A nanobody against an ant MADF domain-containing protein

The starting design is a 116-residue nanobody that sits mainly against helices of its target, a MADF domain-containing protein from ants (Formicidae). No binder described here has been made or assayed; structures and effects on binding alike are computed.

Target: MFYKEDEDGNLLDDISESKELDKEIISIVRANRFLYNKNEKLYSNTQMKRLAWTTIGENLSKKKTGVEVEHRFAQLRQRFVKERKKVIQSQGRSGAGASHQIYTPQWDLYNDLMFLADTIKHRK

Starting nanobody: EVQLQASGGGLVQAGGSLRLSCAASRSISSSDFLGWYRQAPGKQRELVASIFPGGLILYPDSVKGRFAISRDNAENTVYLQMNSLKPEDTAVYYCNTIDSDNRDFWGQGTQVTVSS

Modelled complex:
Amino acid sequence: MFYKEDEDGNLLDDISESKELDKEIISIVRANRFLYNKNEKLYSNTQMKRLAWTTIGENLSKKKTGVEVEHRFAQLRQRFVKERKKVIQSQGRSGAGASHQIYTPQWDLYNDLMFLADTIKHRK
Amino acid sequence: EVQLQASGGGLVQAGGSLRLSCAASRSISSSDFLGWYRQAPGKQRELVASIFPGGLILYPDSVKGRFAISRDNAENTVYLQMNSLKPEDTAVYYCNTIDSDNRDFWGQGTQVTVSS
């Protein structure tokens, strides 16, 4: 729970800053395919990826370590995968009952993370 | 294959400036990582400036505001402008590129010495 755990501050300001920092992280990762796309040859370059996470952290509007940024993006990815699975499963449930509806994610960052959709295939 | 040739090092008084150049043997893609590193005697090599694929530029706090990385694609050259130099900046400086095929290229180092 990234948004709710703060070290005694302005909870509302932290929630707002956390969402804006998340958008900054997402934007930078989207521009750097090697951080998320296994088909990129640089994806296997562990040293360059570590340096990239550190670089992102130092260029955020509120500085973070590379470890913190990498961890935060992993959390965002995991949540996106979970929400994306709900959408896909709701699309495959073409049933006769009126209770079947397409799941619509309520998460503000879902669409910002749609560039990850093609990297989340049927199997590993 | 890229060959890198770094130059521009030398002796400078504290507070002075130097511009390092790194000439590449062929064009440098906007998709390449470009970096300047330094290594002082007995210390590990450390990044001092970089341009990542996608254009993100990074400086560590020790040089932020004093160093500037740039590139000239027409000249296939990467630069490091170093201002307000301190004795602590004394090191051998190296340029580096990593292309989208994960091929890692290093230039020979150029010595920068900052006297107090």

Numbering runs sequentially along each chain, without an antibody scheme. Binder Phe33 in CDR1 and Phe52, Pro53, Leu56 and Leu58 in CDR2 cover a largely nonpolar target surface that includes Phe34, Met48, Leu51, Ala52 and Thr55. In CDR3, Asp101 forms a salt bridge with target Lys41, and Asn102 hydrogen-bonds to target Asn45. Each design is built from, and compared with, the best so far, called the template.

The first design changes binder Ser100, which grazes target Lys41 and Leu42, to Gly. This is predicted to impair binding. Glycine keeps the light contacts, and binder Asn102 even gains a hydrogen bond to the target backbone, so the cost may lie in a more flexible loop.

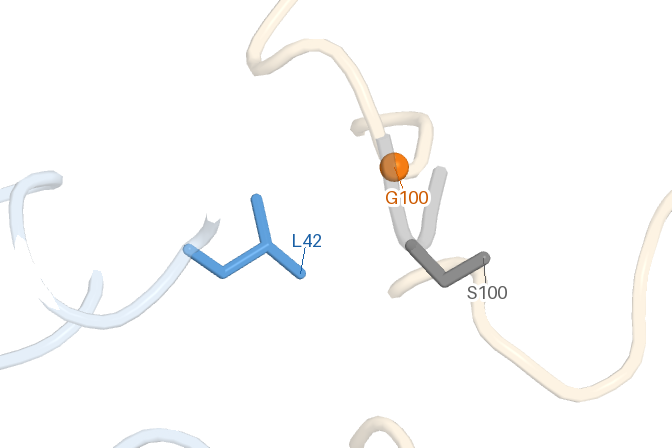
Ser100 to Gly near target Leu42, with the old side chain gray, the new one orange and the target blue. The close-ups each come from a single predicted structure, whose polar contacts are dashed; the description keeps to bonds found in a majority of the models.

Binder Ile57, in marginal contact with target Asn59, is changed to Thr. The substitution is predicted to stabilize the complex and enters the template. The backbone at 57 now hydrogen-bonds to Asn59, and binder Leu58 gains packing on target Leu51, suggesting that CDR2 settles more snugly.

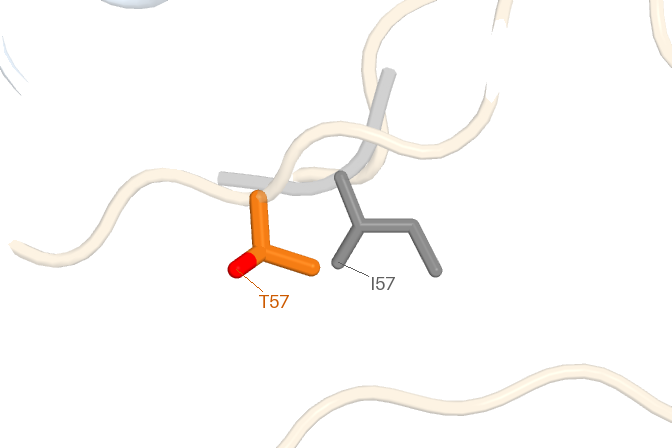
Ile57 to Thr, with no target residue near enough to draw.

Binder Asn102 lies against target Lys41, Leu42 and Asn45, hydrogen-bonding to the last. Asn102 to Asp is predicted to impair binding severely. Only the Lys41 contact survives, the nanobody shifts, and CDR2 loses contacts with target Glu58 and Asn59. Aspartate lacks the amide's hydrogen-bond donor, which may matter in this particular setting.

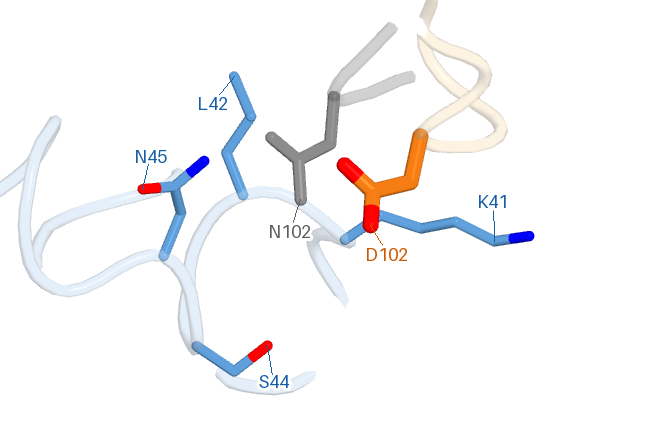
Asn102 to Asp beside target Lys41, Leu42, Ser44 and Asn45.

One design combines Phe33 to Trp, Pro53 to Leu and Leu56 to Gly. The original residues respectively cover target Met48 and Leu51, brush Asn32, and rest on Ile28 and Asn59. Together the changes are predicted to destabilize the complex greatly. No reliable pose emerges, so blaming added bulk or the lost leucine would be speculation.

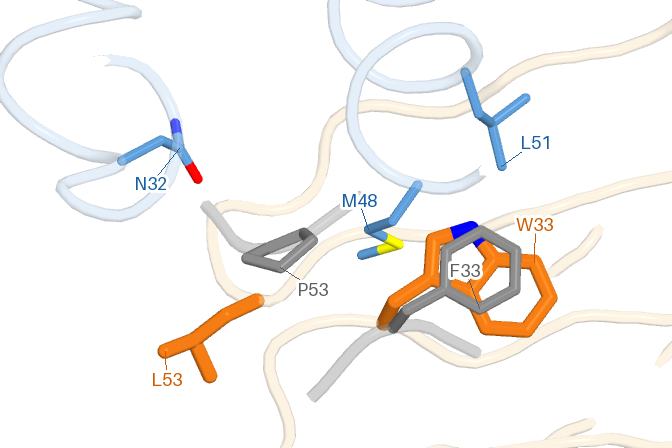
Phe33 to Trp and Pro53 to Leu, laid onto the earlier pose near target Asn32, Met48 and Leu51.

Binder Asp104 has no lasting contact with the target. With Asp104 to Glu, predicted binding is essentially unchanged, and the template stands. The longer side chain keeps the charge and likewise finds no partner.

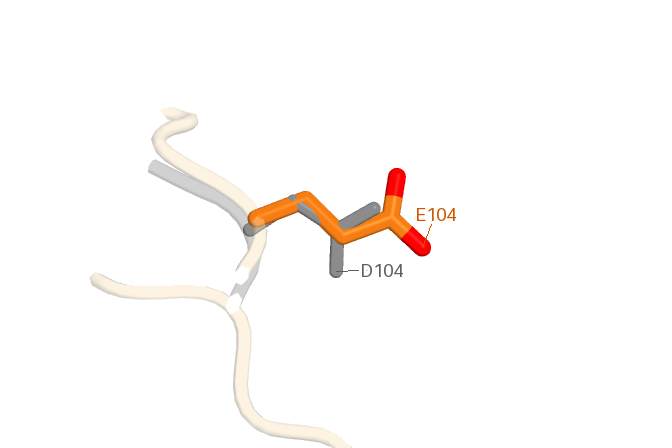
Asp104 to Glu, with no target residue within drawing range.

The next design makes Phe33 to Ile, Pro53 to Tyr and Leu56 to Arg, again altering the residues that meet target Met48 and Leu51, Asn32, and Ile28 and Asn59. It is predicted to impair binding greatly, and the nanobody cannot be placed with confidence. Tyrosine and arginine may be too large here, but their effects cannot be separated from that of the isoleucine.

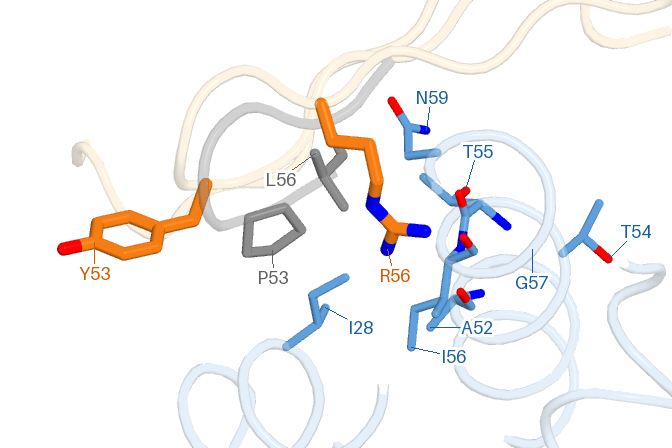
Leu56 to Arg and Pro53 to Tyr, laid onto the earlier pose near target Ile28, Ala52, Thr55, Ile56 and Asn59.

Phe52 to Ile is then combined with Asn102 to Asp and Asp104 to Glu. Binder Phe52 contacts target Phe34, Ala52 and Thr55, Asn102 meets Lys41, Leu42 and Asn45, and Asp104 is free. This set is predicted to improve binding greatly, and all three substitutions are carried forward. Ile52 gives up target Phe34, which binder Phe33 and Pro53 now reach, while Phe33 also gains target Leu42. Asp102 keeps the Asn45 hydrogen bond this time, and Glu104 stays free. The smaller residue at 52 may let its neighbors close in, but it is not tested alone; the effect of Asp102 evidently depends on context.

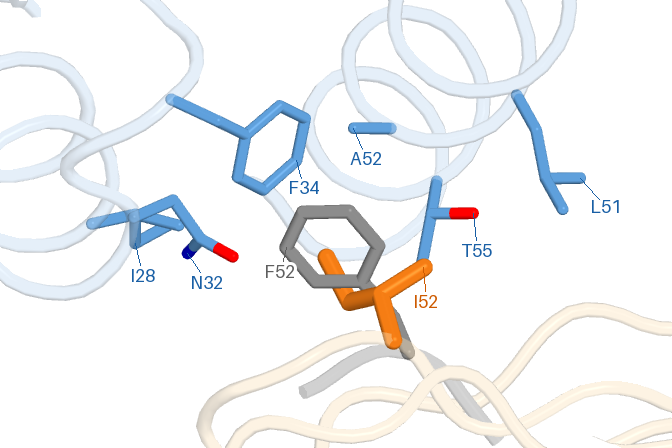
Phe52 to Ile among target Ile28, Asn32, Phe34, Leu51, Ala52 and Thr55.

Within CDR2, Ser50 to Phe, Ile52 to Leu and Leu58 to Lys are made together. Ser50 skims target Leu51, Ile52 rests on Ala52 and Thr55, and Leu58 lies along Thr54, Thr55 and Glu58. The result is predicted to destabilize the complex severely. Phe50 reaches target Met48 and Leu51, Leu52 adds Asn32, and Lys58 pairs with target Glu58. These gains seem to displace existing contacts: binder Phe33 loses Leu51, Pro53 loses Phe34, and Lys64 loses its own salt bridge to Glu58.

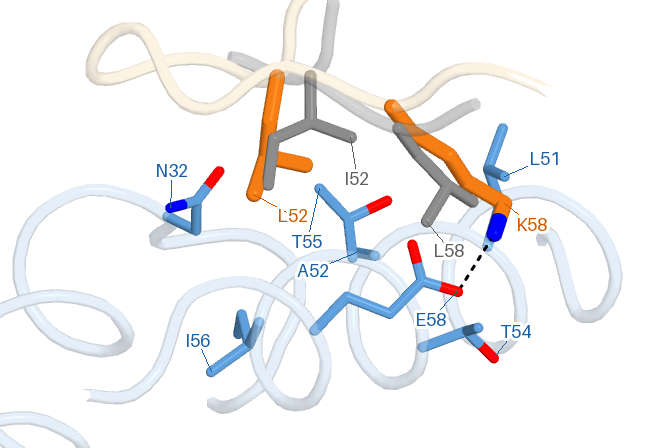
Leu58 to Lys and Ile52 to Leu near target Asn32, Leu51, Ala52, Thr55 and Glu58.

Another design joins Phe33 to Trp, Ser100 to Asn and Asp101 to Glu. Binder Phe33 spans target Phe34, Leu42, Met48 and Leu51, Ser100 grazes Lys41 and Leu42, and Asp101 leans on Lys41. The combination is predicted to impair binding. Trp33 retains only Leu42 and Met48, while Asn100 and Glu101 leave Lys41 for target Arg33. A new backbone hydrogen bond there apparently does not repay the lost packing.

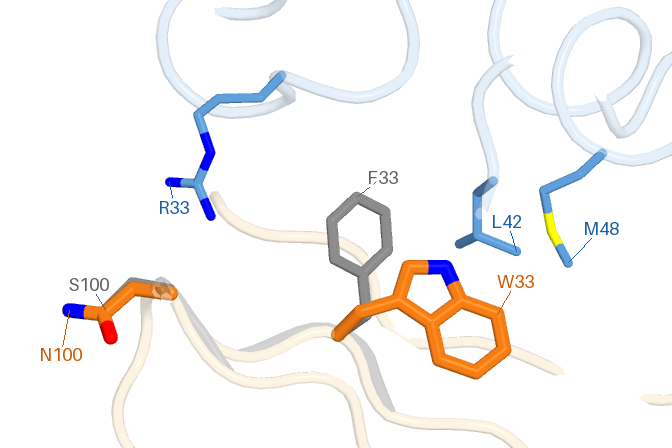
Phe33 to Trp and Ser100 to Asn near target Arg33, Leu42 and Met48, with the old binder laid onto the new pose.

Ser50 to Arg, Leu58 to Asp and Ser100 to Pro replace light contacts with target Leu51, Lys41 and Leu42, along with the leucine's packing on Thr54, Thr55 and Glu58. They are predicted to destabilize the complex greatly. Arg50 lies against Leu51 and Pro100 remains peripheral. Asp58 puts a negative charge beside target Glu58, whose salt bridge to binder Lys64 disappears. Repulsion is a plausible contributor, though not isolated.

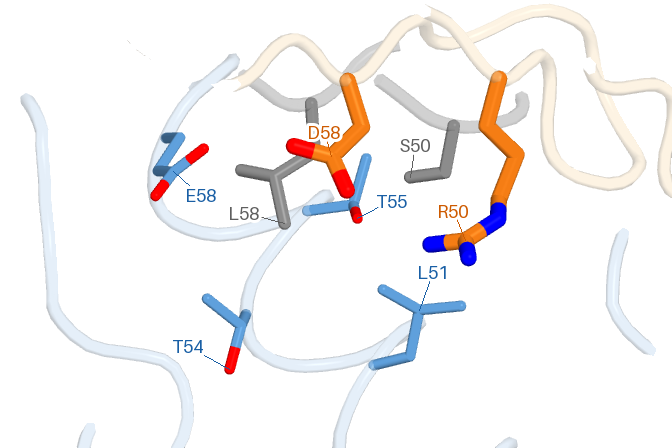
Leu58 to Asp and Ser50 to Arg near target Leu51, Thr54, Thr55 and Glu58.

Phe33 to Ile is now made alone, replacing the ring that spans target Phe34, Leu42, Met48 and Leu51. It is predicted to improve binding and becomes part of the template. Ile33 keeps only Phe34 and Leu42, and the nanobody shifts: binder Ile52 moves from target Ala52 and Thr55 to Asn32 and Phe34, and Pro53 from Phe34 to Ala31. A smaller aliphatic side chain probably allows a better overall seating.

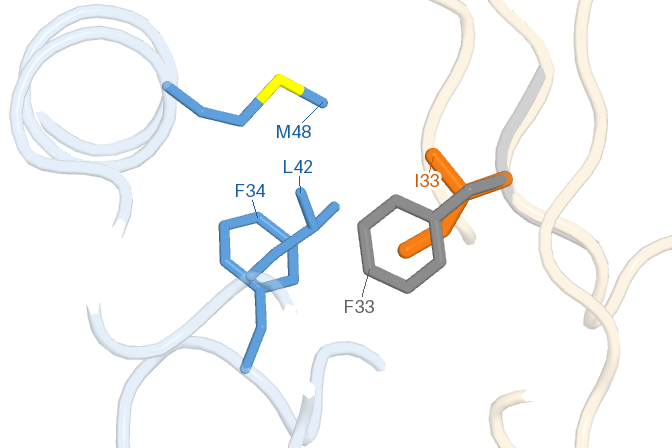
Phe33 to Ile near target Phe34, Leu42 and Met48, with the old binder laid onto the new pose.

In this pose, binder Asp102 rests on target Glu40 and Lys41, hydrogen-bonding with the latter through backbone groups despite the like charge of Glu40. Asp102 to Trp is predicted to impair binding sharply. Tryptophan packs against and hydrogen-bonds to Glu40, and binder Glu104 gains a salt bridge to Lys41, but position 102 loses its hold on that lysine. The target loop seems to favor a compact polar partner.

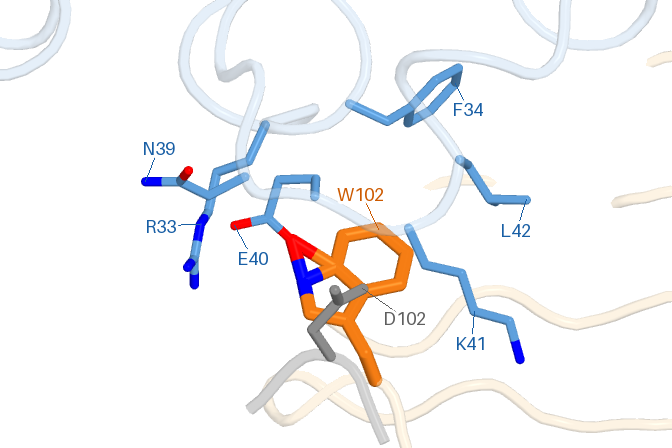
Asp102 to Trp near target Arg33, Phe34, Asn39, Glu40, Lys41 and Leu42.

Binder Ile33, touching target Phe34 and Leu42, is changed to Leu. Predicted stability is about the same, so isoleucine stays. Leucine keeps both contacts and adds Met48, suggesting that either branched shape fits.

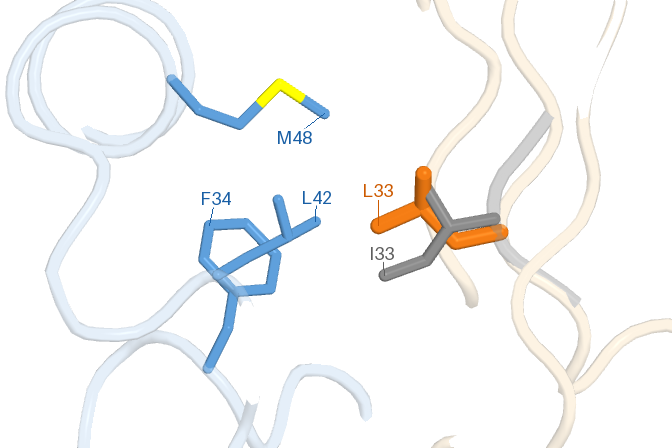
Ile33 to Leu beside target Phe34, Leu42 and Met48.

Pro53 to Ser, Leu56 to Asp and Ile98 to Leu come next. Binder Pro53 meets target Ala31 and Asn32, Leu56 covers Thr55, Ile56 and Asn59, and Ile98 touches Leu42. The design is predicted to destabilize the complex. The nanobody docks differently, with Ser53 hydrogen-bonded to target Glu70, Asp56 paired with Arg50, and Leu98 skimming Ala74 and Gln78. Making the CDR2 tip polar may remove what holds it at the original site.

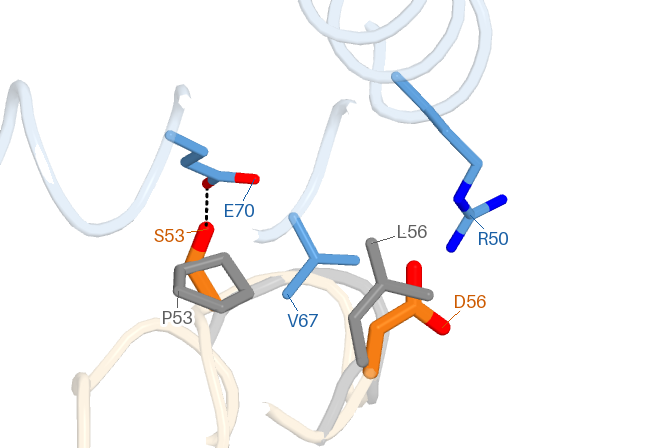
Leu56 to Asp and Pro53 to Ser near target Arg50, Val67 and Glu70, with the old binder laid onto the new pose.

Binder Thr57 only brushes target Thr55 in the current template. Thr57 to Asp leaves predicted binding much as it is and is not adopted. The contact stays marginal, so the charge probably remains exposed to solvent.

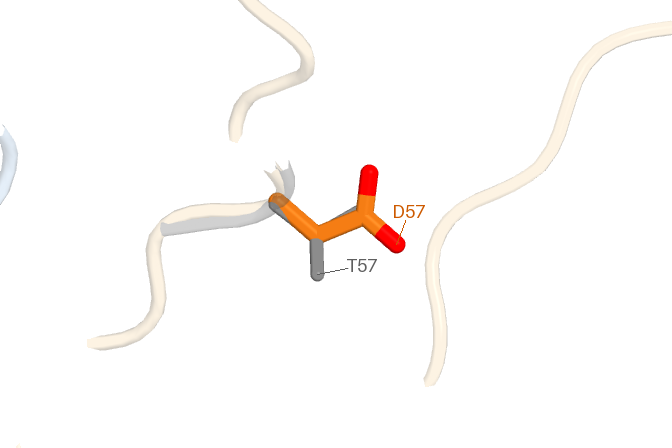
Thr57 to Asp, with no target residue close enough to show.

Pro53 to Val, Leu58 to Phe and Tyr59 to Leu alter residues that respectively meet target Ala31 and Asn32, cover Met48, Leu51, Ala52 and Thr55, and graze Leu51. A large loss of stability is predicted. Val53 preserves the proline's contacts and Leu59 has none that last, while Phe58 trades Met48 and Ala52 for Thr54 and Glu58. The pose shifts, pulling binder Ile33 off target Leu42 and Ile52 off Asn32 and Phe34. The bulkier ring may be responsible, though it is not tested alone.

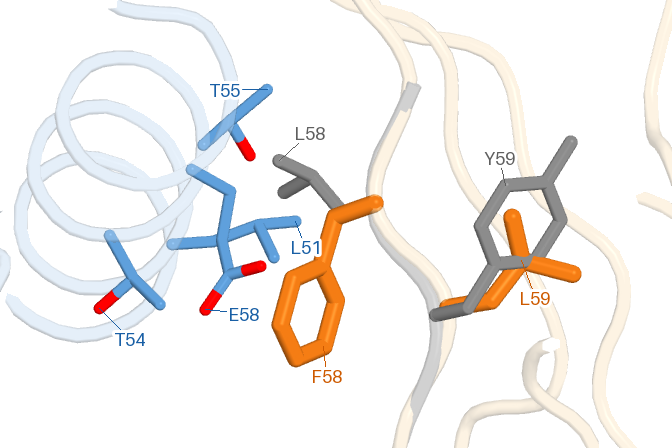
Leu58 to Phe and Tyr59 to Leu near target Leu51, Thr54, Thr55 and Glu58, with the old binder laid onto the new pose.

The best design overall carries Phe33 to Ile, Phe52 to Ile, Ile57 to Thr, Asn102 to Asp and Asp104 to Glu. It is predicted to bind far better than the starting nanobody, with a confidently modelled interface.

Final nanobody: EVQLQASGGGLVQAGGSLRLSCAASRSISSSDILGWYRQAPGKQRELVASIIPGGLTLYPDSVKGRFAISRDNAENTVYLQMNSLKPEDTAVYYCNTIDSDDREFWGQGTQVTVSS

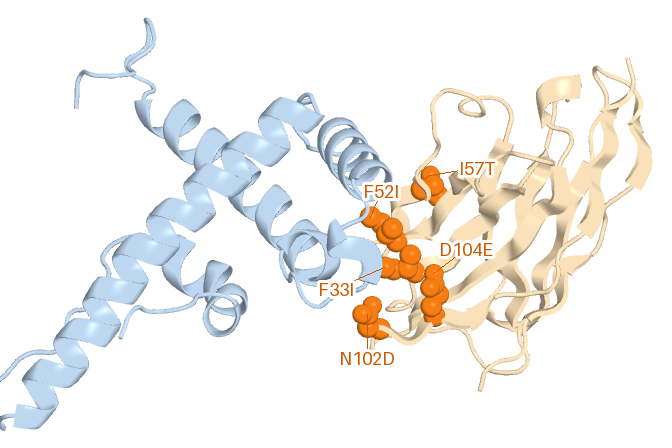
The final complex, with the target pale blue, the binder pale orange and side chains that differ from the start as orange spheres.

Against this target, the predictions favor modestly sized nonpolar side chains at the center: Ile or Leu at binder position 33 for target Phe34 and Leu42, Ile52 for Asn32 and Phe34, and Ile98 for Leu42. They favor keeping Pro53 against target Ala31 and Asn32, and Leu56 and Leu58 along the helix from Met48 to Asn59, although the evidence for these comes from combined substitutions. At the rim, binder Lys64 pairs with target Glu58, position 57 prefers Thr or Asp, and Ser100 fares better than Gly. Position 102 calls for a small polar residue beside target Lys41, with Asp suitable only in the right surroundings.

The predictions argue against tryptophan at 102 and, less directly, against tryptophan at 33, bulk at 50 and 58, and charge at 56 and 58. New salt bridges and extra contacts are poor bargains here when they displace the interactions that seat the nanobody.